The target is 4a-hydroxytetrahydrobiopterin dehydratase from Gammaproteobacteria: MSEHWKVRKRPVRLERRFEFESYDDTRDFLDLAAELAEKEDYYPDMSFGRTHVSITLKSEEEESEVNENIKRYAAMLDDLAPAAPRTIDAS

The starting design is a minibinder of 92 residues: SNYFVTPYVIARIENMHLDVYTDNPEVEVKFSQNSIRIYFTVKDISDIPKRSYVVDGLEVTLAVDENGRPVIEIKIEKSEYARMIRNFRIPR

Backbone model:
Amino acid sequence: MSEHWKVRKRPVRLERRFEFESYDDTRDFLDLAAELAEKEDYYPDMSFGRTHVSITLKSEEEESEVNENIKRYAAMLDDLAPAAPRTIDAS
Amino acid sequence: SNYFVTPYVIARIENMHLDVYTDNPEVEVKFSQNSIRIYFTVKDISDIPKRSYVVDGLEVTLAVDENGRPVIEIKIEKSEYARMIRNFRIPR
Repeated sequence: MSEHWKVRKRPVRLERRFEFESYDDTRDFLDLAAELAEKEDYYPDMSFGRTHVSITLKSEEEESEVNENIKRYAAMLDDLAPAAPRTIDAS
Repeated sequence: SNYFVTPYVIARIENMHLDVYTDNPEVEVKFSQNSIRIYFTVKDISDIPKRSYVVDGLEVTLAVDENGRPVIEIKIEKSEYARMIRNFRIPR
């Protein structure tokens, strides 16, 4: 997974905000992300704007570490994004 | 019609297509495996009744969530997640 993913606790999770230059690019990413979710049978929390998508990948509630499955999923999501601008981990 | 209307947020649901309208403040729309949640703000949270409706075949609930946030929750099956994302539109 890229360094753009932020690790959070309680619960342990990965968070990334994807930024896009246009709504068309955002829609293209959303369509690919939706298809990935069906393929992997994993359905992340996603919030949308016109030019951004914020995605949360959760580990199991009892886990104290980011598990390998959500790291792999994060990397697959990274590959769906075009040459997106660097996101800033400010929270 | 296929509108769900509150004093704070208007949601249009038609043929698994969701449009969300609000004057302000910011509305947050969040997709999850079994729900779409439209979060909004109010000055007096005691005005938010818990009520459920069916809009275009989808169960829609107006409530206050566990964190005290007003929410319109649209219940979906996980098999509908991808279709609802593809049909979600953000009006200009």

The site has a helical part and a strand part. The helical part includes target Y23, R27, L30, A34, A37 and E38. Beside it, a target loop carrying Y43 and P44 leads into a strand from D45 to F48, followed by a turn at G49 and R50 and another strand bearing H52. The binder lays its fourth strand, around F31, along the target strand, sets its helix, around Y81 and I85, against the helical part, and reaches target Y23 with I90 in its ninth strand.

All structures here, and every rise or fall in binding, are computed predictions that no measurement has confirmed. Each trial is made on the best design so far, called the baseline, and is compared with it. Changes always refer to binder residues.

## Trial 1: I85L

Binder I85 sits in the helix, with its side chain against target L30 and A34 and a backbone hydrogen bond to target R27. With leucine in its place, predicted affinity is higher, and I85L enters the baseline.

L85 keeps the hydrogen bond and the contact with target A34, but trades target L30 for M46 and F48. Leucine is the same size as isoleucine and branches one carbon farther from the backbone, a shape that probably fits better against the nonpolar side chains of the target strand. The gain comes even though binder K78 loses a salt bridge to target D41 and binder Y81 loses contact with target M46.

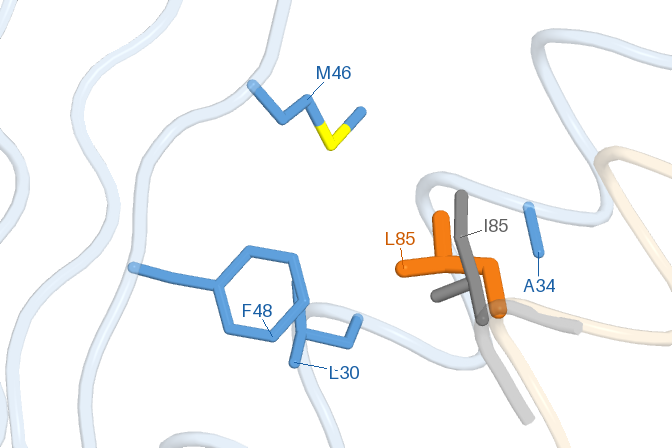
I85L among target L30, A34, M46 and F48, with the old side chain in gray, the new one in orange and target residues in blue. Only one of the repeated predictions is pictured each time, with dashes for its possible hydrogen bonds; the discussion ignores those that don't recur across predictions.

## Trial 2: Y81V/I90Q

In the binder helix, Y81 rests against target A37 and Y43 and hydrogen bonds to the backbone of target P44. Binder I90 makes backbone hydrogen bonds to target Y23 and R50. The pair of changes is predicted to be very damaging and is not kept.

Q90 preserves those backbone bonds and lies against target Y23, whereas V81 retains only target Y43. Valine has neither the reach nor the hydroxyl of tyrosine, so position 81 is the likelier cause, although this trial cannot separate the two.

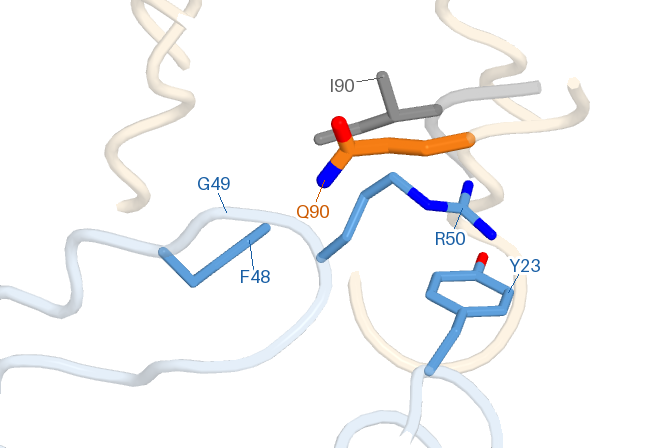
I90Q beside target Y23, F48, G49 and R50.

## Trial 3: K30R/Q33E

In this baseline, K30 on the binder's fourth strand only grazes target M46 and S47, while Q33 in the following loop leans on target Y43. The changes are predicted to be tolerated, with no clear gain, so the baseline stands.

R30 is as loosely engaged as the lysine, and E33 keeps just a faint contact with target Y43. The glutamine's closer contact therefore seems to be worth little.

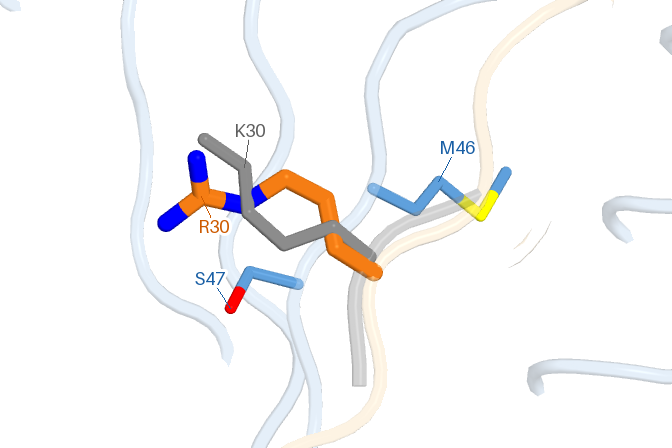
K30R with target M46 and S47.

## Trial 4: N24D/P91K

Neither binder N24, in a loop, nor binder P91, in the ninth strand, has a lasting contact with the target. The variant is superior by the score, and both changes join I85L in the baseline.

D24 makes a backbone hydrogen bond to target R50, while K91 still has no stable partner. Binder E28 now meets target F48 and hydrogen bonds to target H52, and binder Q33 loosens from target Y43. A negative charge near the target arginine may help, and removing proline may let the strand settle more naturally. Neither change is tested alone, so the credit belongs to the pair.

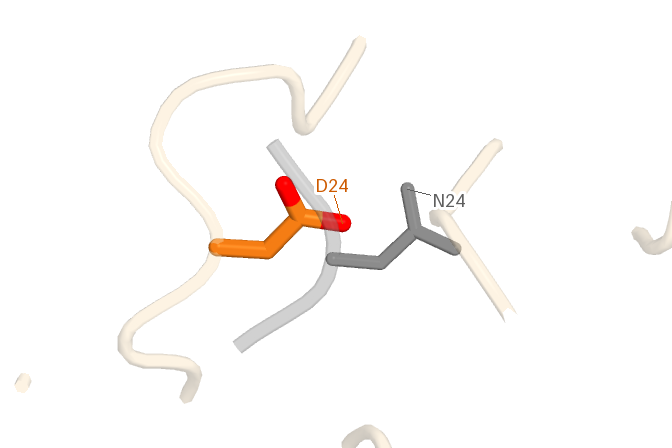
N24D, with no target residue near enough to be drawn.

## Trial 5: S32H/I90F

Binder S32, on the fourth strand, hydrogen bonds to target D45. Binder I90 lies against target Y23 and R50, with a backbone hydrogen bond to the tyrosine. Predicted affinity is about the same after both changes, and neither is carried forward.

H32 keeps the bond to target D45 and also rests against it. F90 holds the earlier contacts and spreads onto target F48 and G49. The added contacts bring no evident benefit, a reminder that touching more of the target need not improve a design.

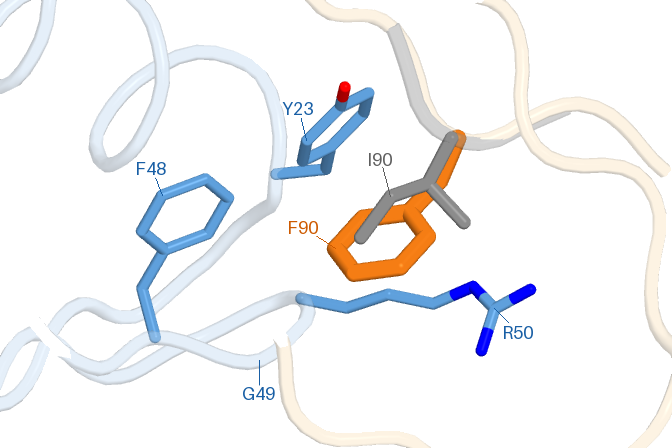
I90F next to target Y23, F48, G49 and R50.

## Trial 6: R86S

R86, in the binder helix, forms a salt bridge with target E38 and a backbone hydrogen bond to target R27. Shortening it to serine is predicted to be harmless, though no better, and the baseline keeps arginine.

S86 retains the backbone bond and gives up the salt bridge. Ion pairs at the rim of an interface often contribute little because water solvates the separated charges well, which may be the case here.

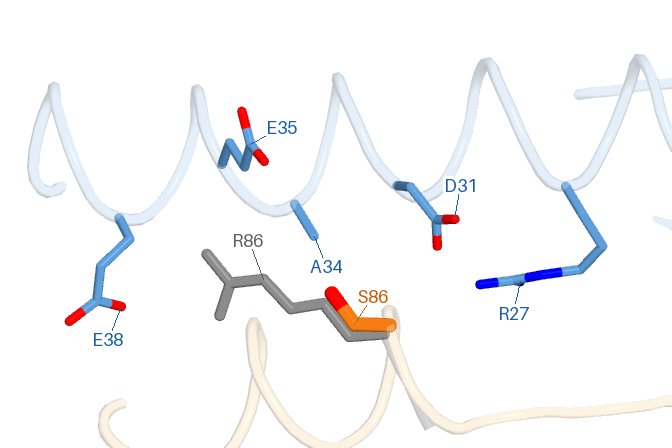
R86S facing target R27, D31, A34, E35 and E38.

## Trial 7: R89L

Binder R89, on the ninth strand, lies against target R27, bringing positive charges close together. The leucine variant is about level with the baseline by the score and is not adopted.

L89 still contacts target R27, now without the like charge. Since this relief brings no gain, the repulsion is probably weak, perhaps because flexible arginines can point their tips toward water.

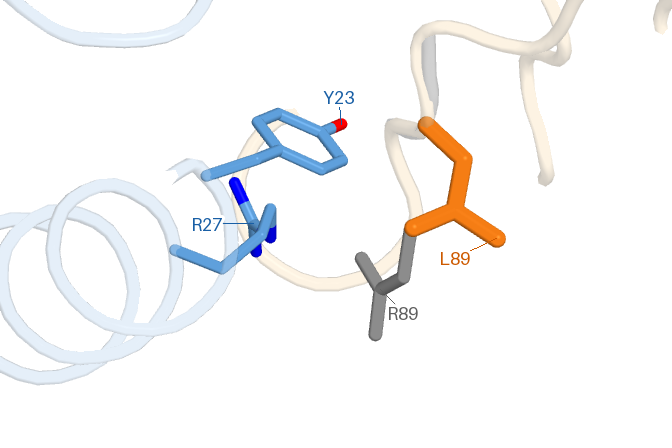
R89L with target Y23 and R27.

## Trial 8: T22Y

T22 belongs to the binder's third strand and makes a backbone hydrogen bond to target R50. With tyrosine here, predicted affinity is much lower, so threonine stays.

Y22 loses the bond and hardly reaches target R50. The neighborhood also shifts: binder I90 loses its side-chain packing with target Y23 and meets target G49, while binder K91 picks up a backbone bond to target R50. The large ring probably does not fit where threonine does, and so disturbs the way the binder meets the target's turn.

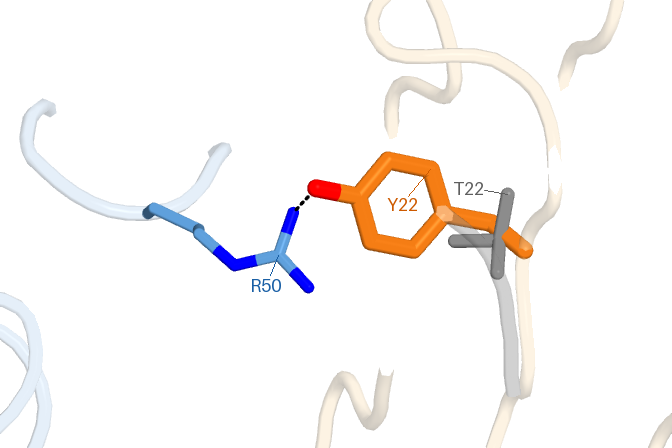
T22Y near target R50.

## Trial 9: P49E/I90R

Binder P49 is a loop residue with no regular target contact, and binder I90 rests on target Y23 and R50. Together the changes are predicted to be tolerated, leaving the baseline as it is.

E49 finds no partner either. R90 reproduces the isoleucine's contacts, including the backbone bond to target Y23. The long aliphatic stem of arginine can plausibly stand in for a nonpolar side chain, even next to target R50.

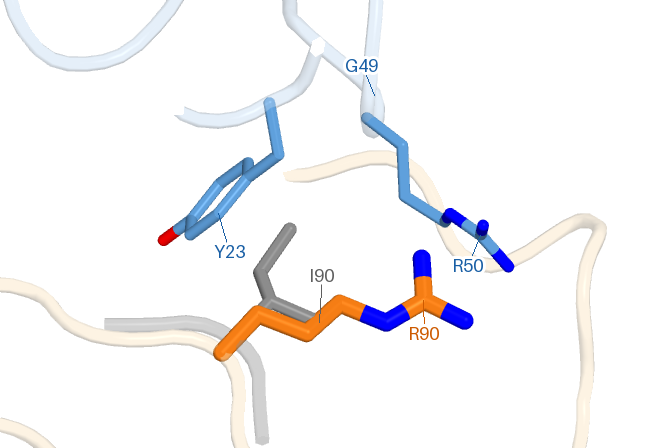
I90R alongside target Y23, G49 and R50.

## Trial 10: Y81V/I90D

Binder Y81 contacts target A37 and Y43 and bonds to the backbone of target P44, while binder I90 sits against target Y23 and R50. This variant is far inferior by the score and is set aside.

V81 again holds only target Y43. D90 keeps its contacts with target Y23 and forms a salt bridge with target R50. Binder K78 regains its bridge to target D41, and binder E28 leaves target F48. The new charge pairs do not rescue the design. Y81V is shared with trial 2, which points to the missing tyrosine, though a cost from aspartate cannot be excluded.

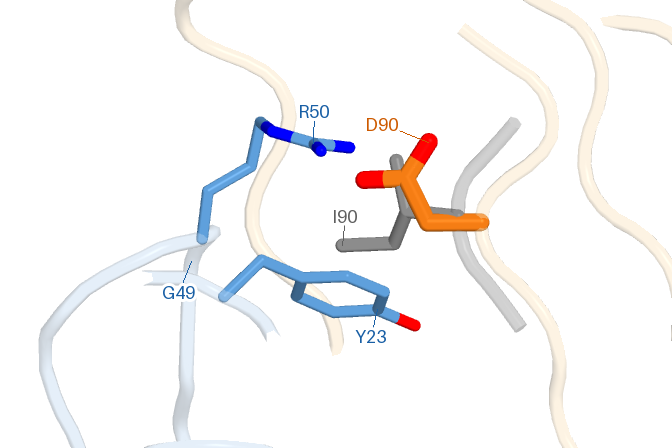
I90D with target Y23, G49 and R50.

## Trial 11: S1G/Q33E

S1, at the binder's amino terminus, has no settled contact with the target, and binder Q33 now only brushes target Y43. Predicted affinity is essentially unchanged, and the pair is not retained.

G1 and E33 behave much like the residues they replace, although binder E28 gains contact with target S47. As in trial 3, position 33 appears peripheral enough to accept a negative charge.

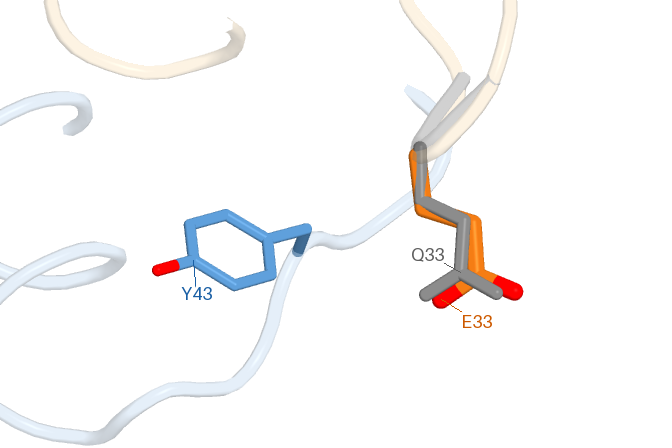
Q33E near target Y43.

## Trial 12: K30H

In the present baseline, binder K30 lies along target D45. Histidine is predicted to be harmless here, but it does not displace lysine from the baseline.

H30 contacts target M46 instead, and the hydrogen bond from binder S32 to target D45 disappears. Either these interactions with the aspartate are minor or the new contact makes up for them.

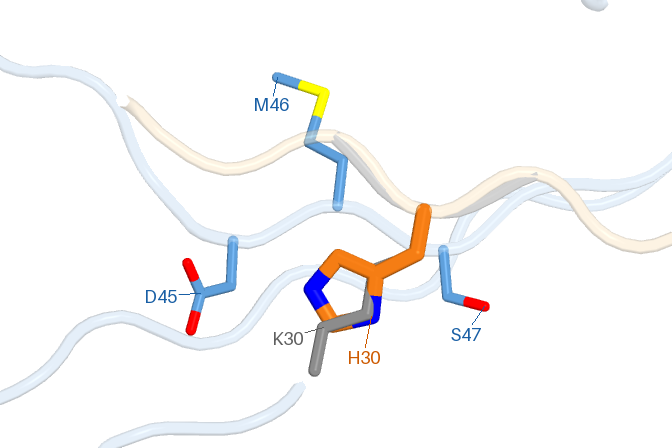
K30H across from target D45, M46 and S47.

## Trial 13: K30R/T41N

Binder K30 starts against target D45, while binder T41, in a loop, makes no consistent target contact. By the score the variant is neither superior nor inferior, and the baseline holds.

R30 only skims target M46 and S47, and N41 remains unengaged. Binder S32 again loses its bond to target D45, as binder E28 moves against target S47. With so little contact left at position 30, the result suggests that its side chain carries little of the interface.

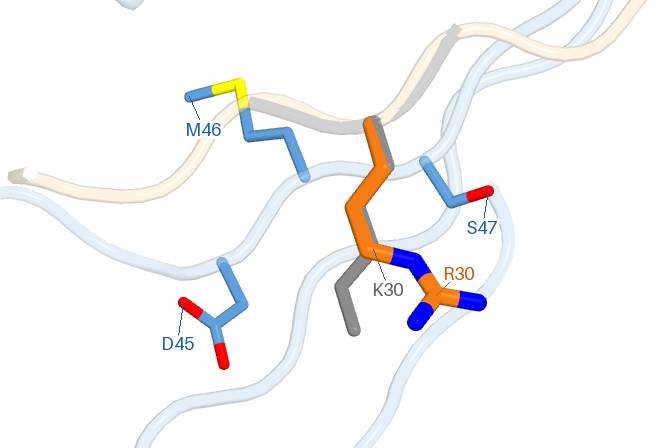
K30R opposite target D45, M46 and S47.

## Trial 14: Y81T

This time binder Y81, with its ring against target A37 and Y43 and its hydrogen bond to the backbone of target P44, is changed alone. Threonine is predicted to be severely harmful, and tyrosine remains.

T81 makes only a glancing contact with target Y43. Binder A82 moves against that residue, but binder K78 leaves it, and the bond from binder S32 to target D45 is lost. This isolates position 81 and supports the reading of trials 2 and 10: a short, branched side chain apparently cannot span the space between the target's helix and loop. How much is owed to the ring and how much to the hydroxyl remains open.

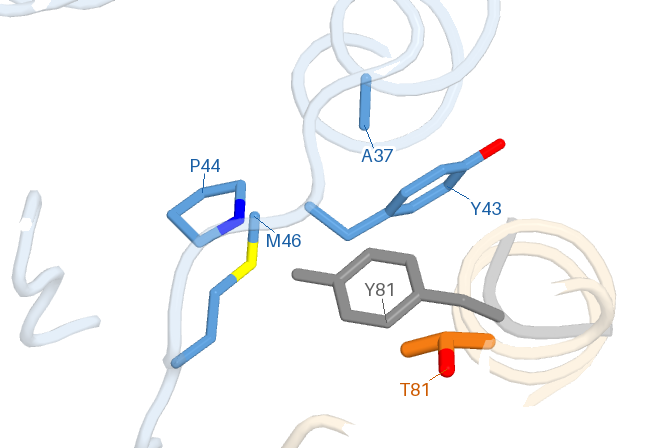
Y81T among target A37, Y43, P44 and M46.

## Trial 15: K30Q

Glutamine removes the positive charge of binder K30, which rests against target D45. The change is predicted to be tolerated, without an advantage that would carry it forward.

Binder Q30 and E28 both settle against target S47, and binder S32 lets go of target D45. Lysine, arginine, histidine and glutamine all fare alike at position 30, so a charge complementary to the target aspartate seems unnecessary.

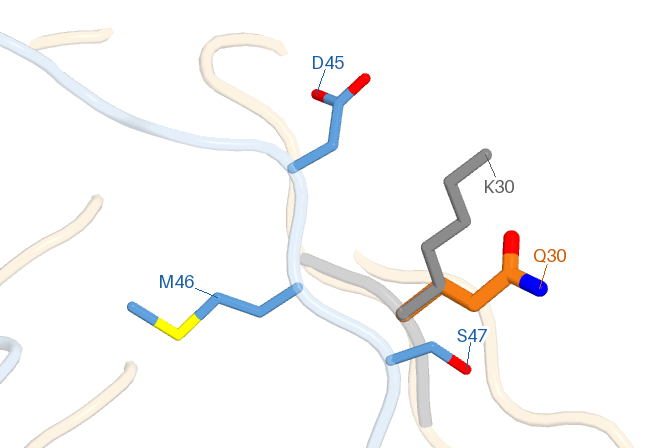
K30Q beside target D45, M46 and S47.

## Trial 16: V29R/Q33S

Binder V29, on the fourth strand, pairs backbone to backbone with target F48 and also touches its side chain. Binder Q33 is at the very edge of contact with target Y43. Predicted affinity is far lower for this variant, and both changes are dropped.

S33 is as marginal as the glutamine. R29 keeps the interactions with target F48 and adds contact with target G49, including a hydrogen bond to its backbone. Meanwhile binder E28 parts from target F48, and binder S32 from target D45. These contacts alone do not explain so large a loss. Since position 33 accepts glutamate, V29R is the likelier cause, perhaps because it forces a bulky, charged group into nonpolar surroundings, but it is not tested alone.

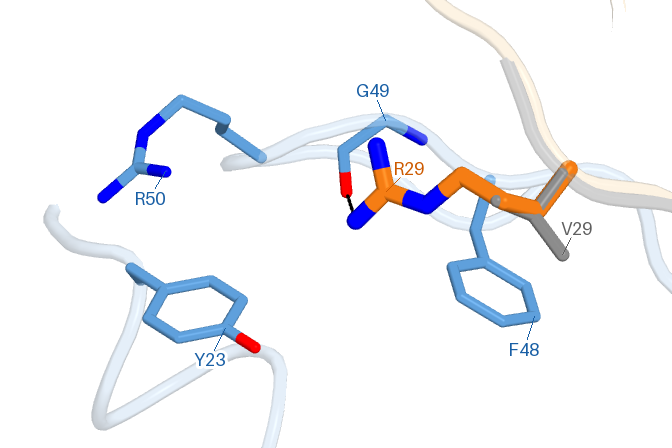
V29R with target Y23, F48, G49 and R50.

## Trial 17: F31R/R86Q

Binder F31 pairs its backbone with that of target M46 and sets its ring against target F48. Binder R86 has a salt bridge to target E38 and a backbone bond to target R27. The combination is predicted to be damaging, so the baseline is unchanged.

The backbone bonds survive at both positions. R31 loses the contact with target F48, and Q86 exchanges the salt bridge for contact with target A34. Trial 6 suggests that the bridge is dispensable, so suspicion falls on F31R, through the lost ring, the added charge or both.

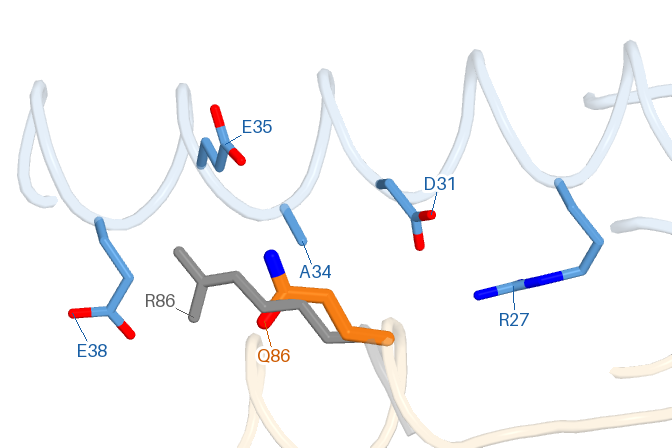
R86Q opposite target R27, D31, A34, E35 and E38.

## Trial 18: F31L

Leucine replaces the ring of binder F31, which lies against target F48, with a smaller nonpolar group. Predicted affinity stays about the same, and the baseline keeps phenylalanine.

L31 maintains the backbone pairing with target M46 but no longer rests on target F48. Binder L85 gains contact with target L30, and binder S32 loses its bond to target D45. The ring contact can evidently be spared, which makes the charge or length of arginine a better explanation for trial 17.

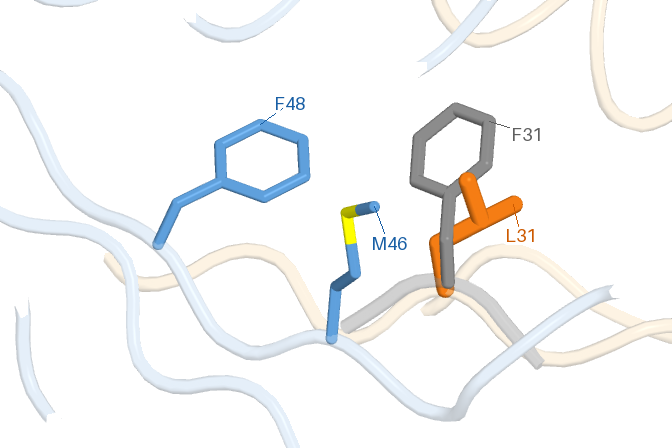
F31L next to target M46 and F48.

## Trial 19: F31M

Binder F31, paired with target M46 and touching target F48, now becomes a flexible methionine. This change is predicted to be harmless, with no gain, and is not kept.

M31 preserves the backbone pairing and loses the contact with target F48. Binder E28 meets target S47, and binder S32 releases target D45. Taken with leucine, the result suggests that position 31 suits a nonpolar side chain that need not be aromatic.

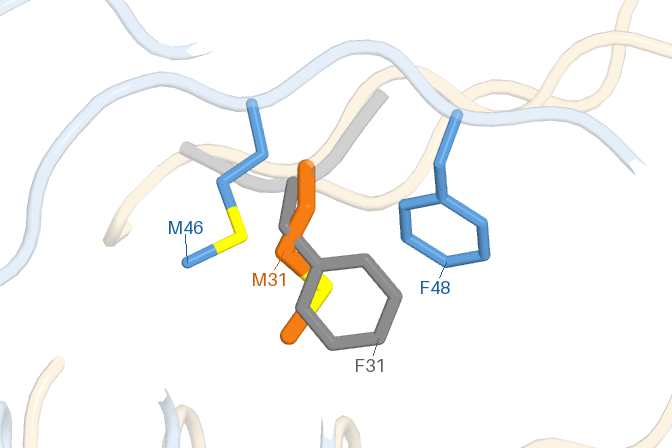
F31M with target M46 and F48.

## The best design and what the target favors

The best design of the series carries N24D/I85L/P91K, from trials 1 and 4. It is far superior to the starting design by the score, and its interface is predicted with confidence.

Its sequence is: SNYFVTPYVIARIENMHLDVYTDDPEVEVKFSQNSIRIYFTVKDISDIPKRSYVVDGLEVTLAVDENGRPVIEIKIEKSEYARMLRNFRIKR

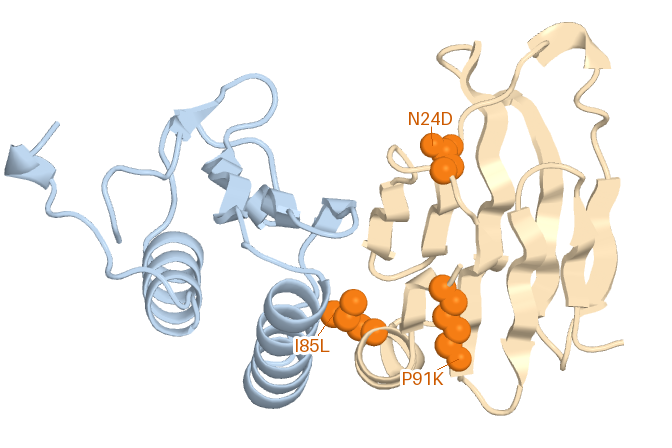
The whole final complex, with the target in pale blue, the binder in pale orange and the side chains of N24D/I85L/P91K as orange spheres.

The predictions favor a binder that pairs a strand with the backbone of target M46 and F48 and covers the adjoining nonpolar surface with a helix. In that helix they favor tyrosine at 81, reaching target A37, Y43 and the backbone of P44, and leucine over isoleucine at 85, reaching target A34, M46 and F48. On the binder strand they favor nonpolar side chains: phenylalanine, leucine or methionine at 31, and probably a compact one such as valine at 29. Near target R50, they favor keeping binder T22 and adding D24 together with K91.

Binder positions 30, 32, 33, 86 and 89 allow more freedom, and position 90 accepts isoleucine, phenylalanine or arginine while keeping its backbone bond to target Y23. Adjusting charges at these edge positions brings no predicted gain. What the predictions advise against is a short side chain at 81, a bulky ring at 22 and, on the less direct evidence of paired changes, arginine at 29 or 31 beside target F48.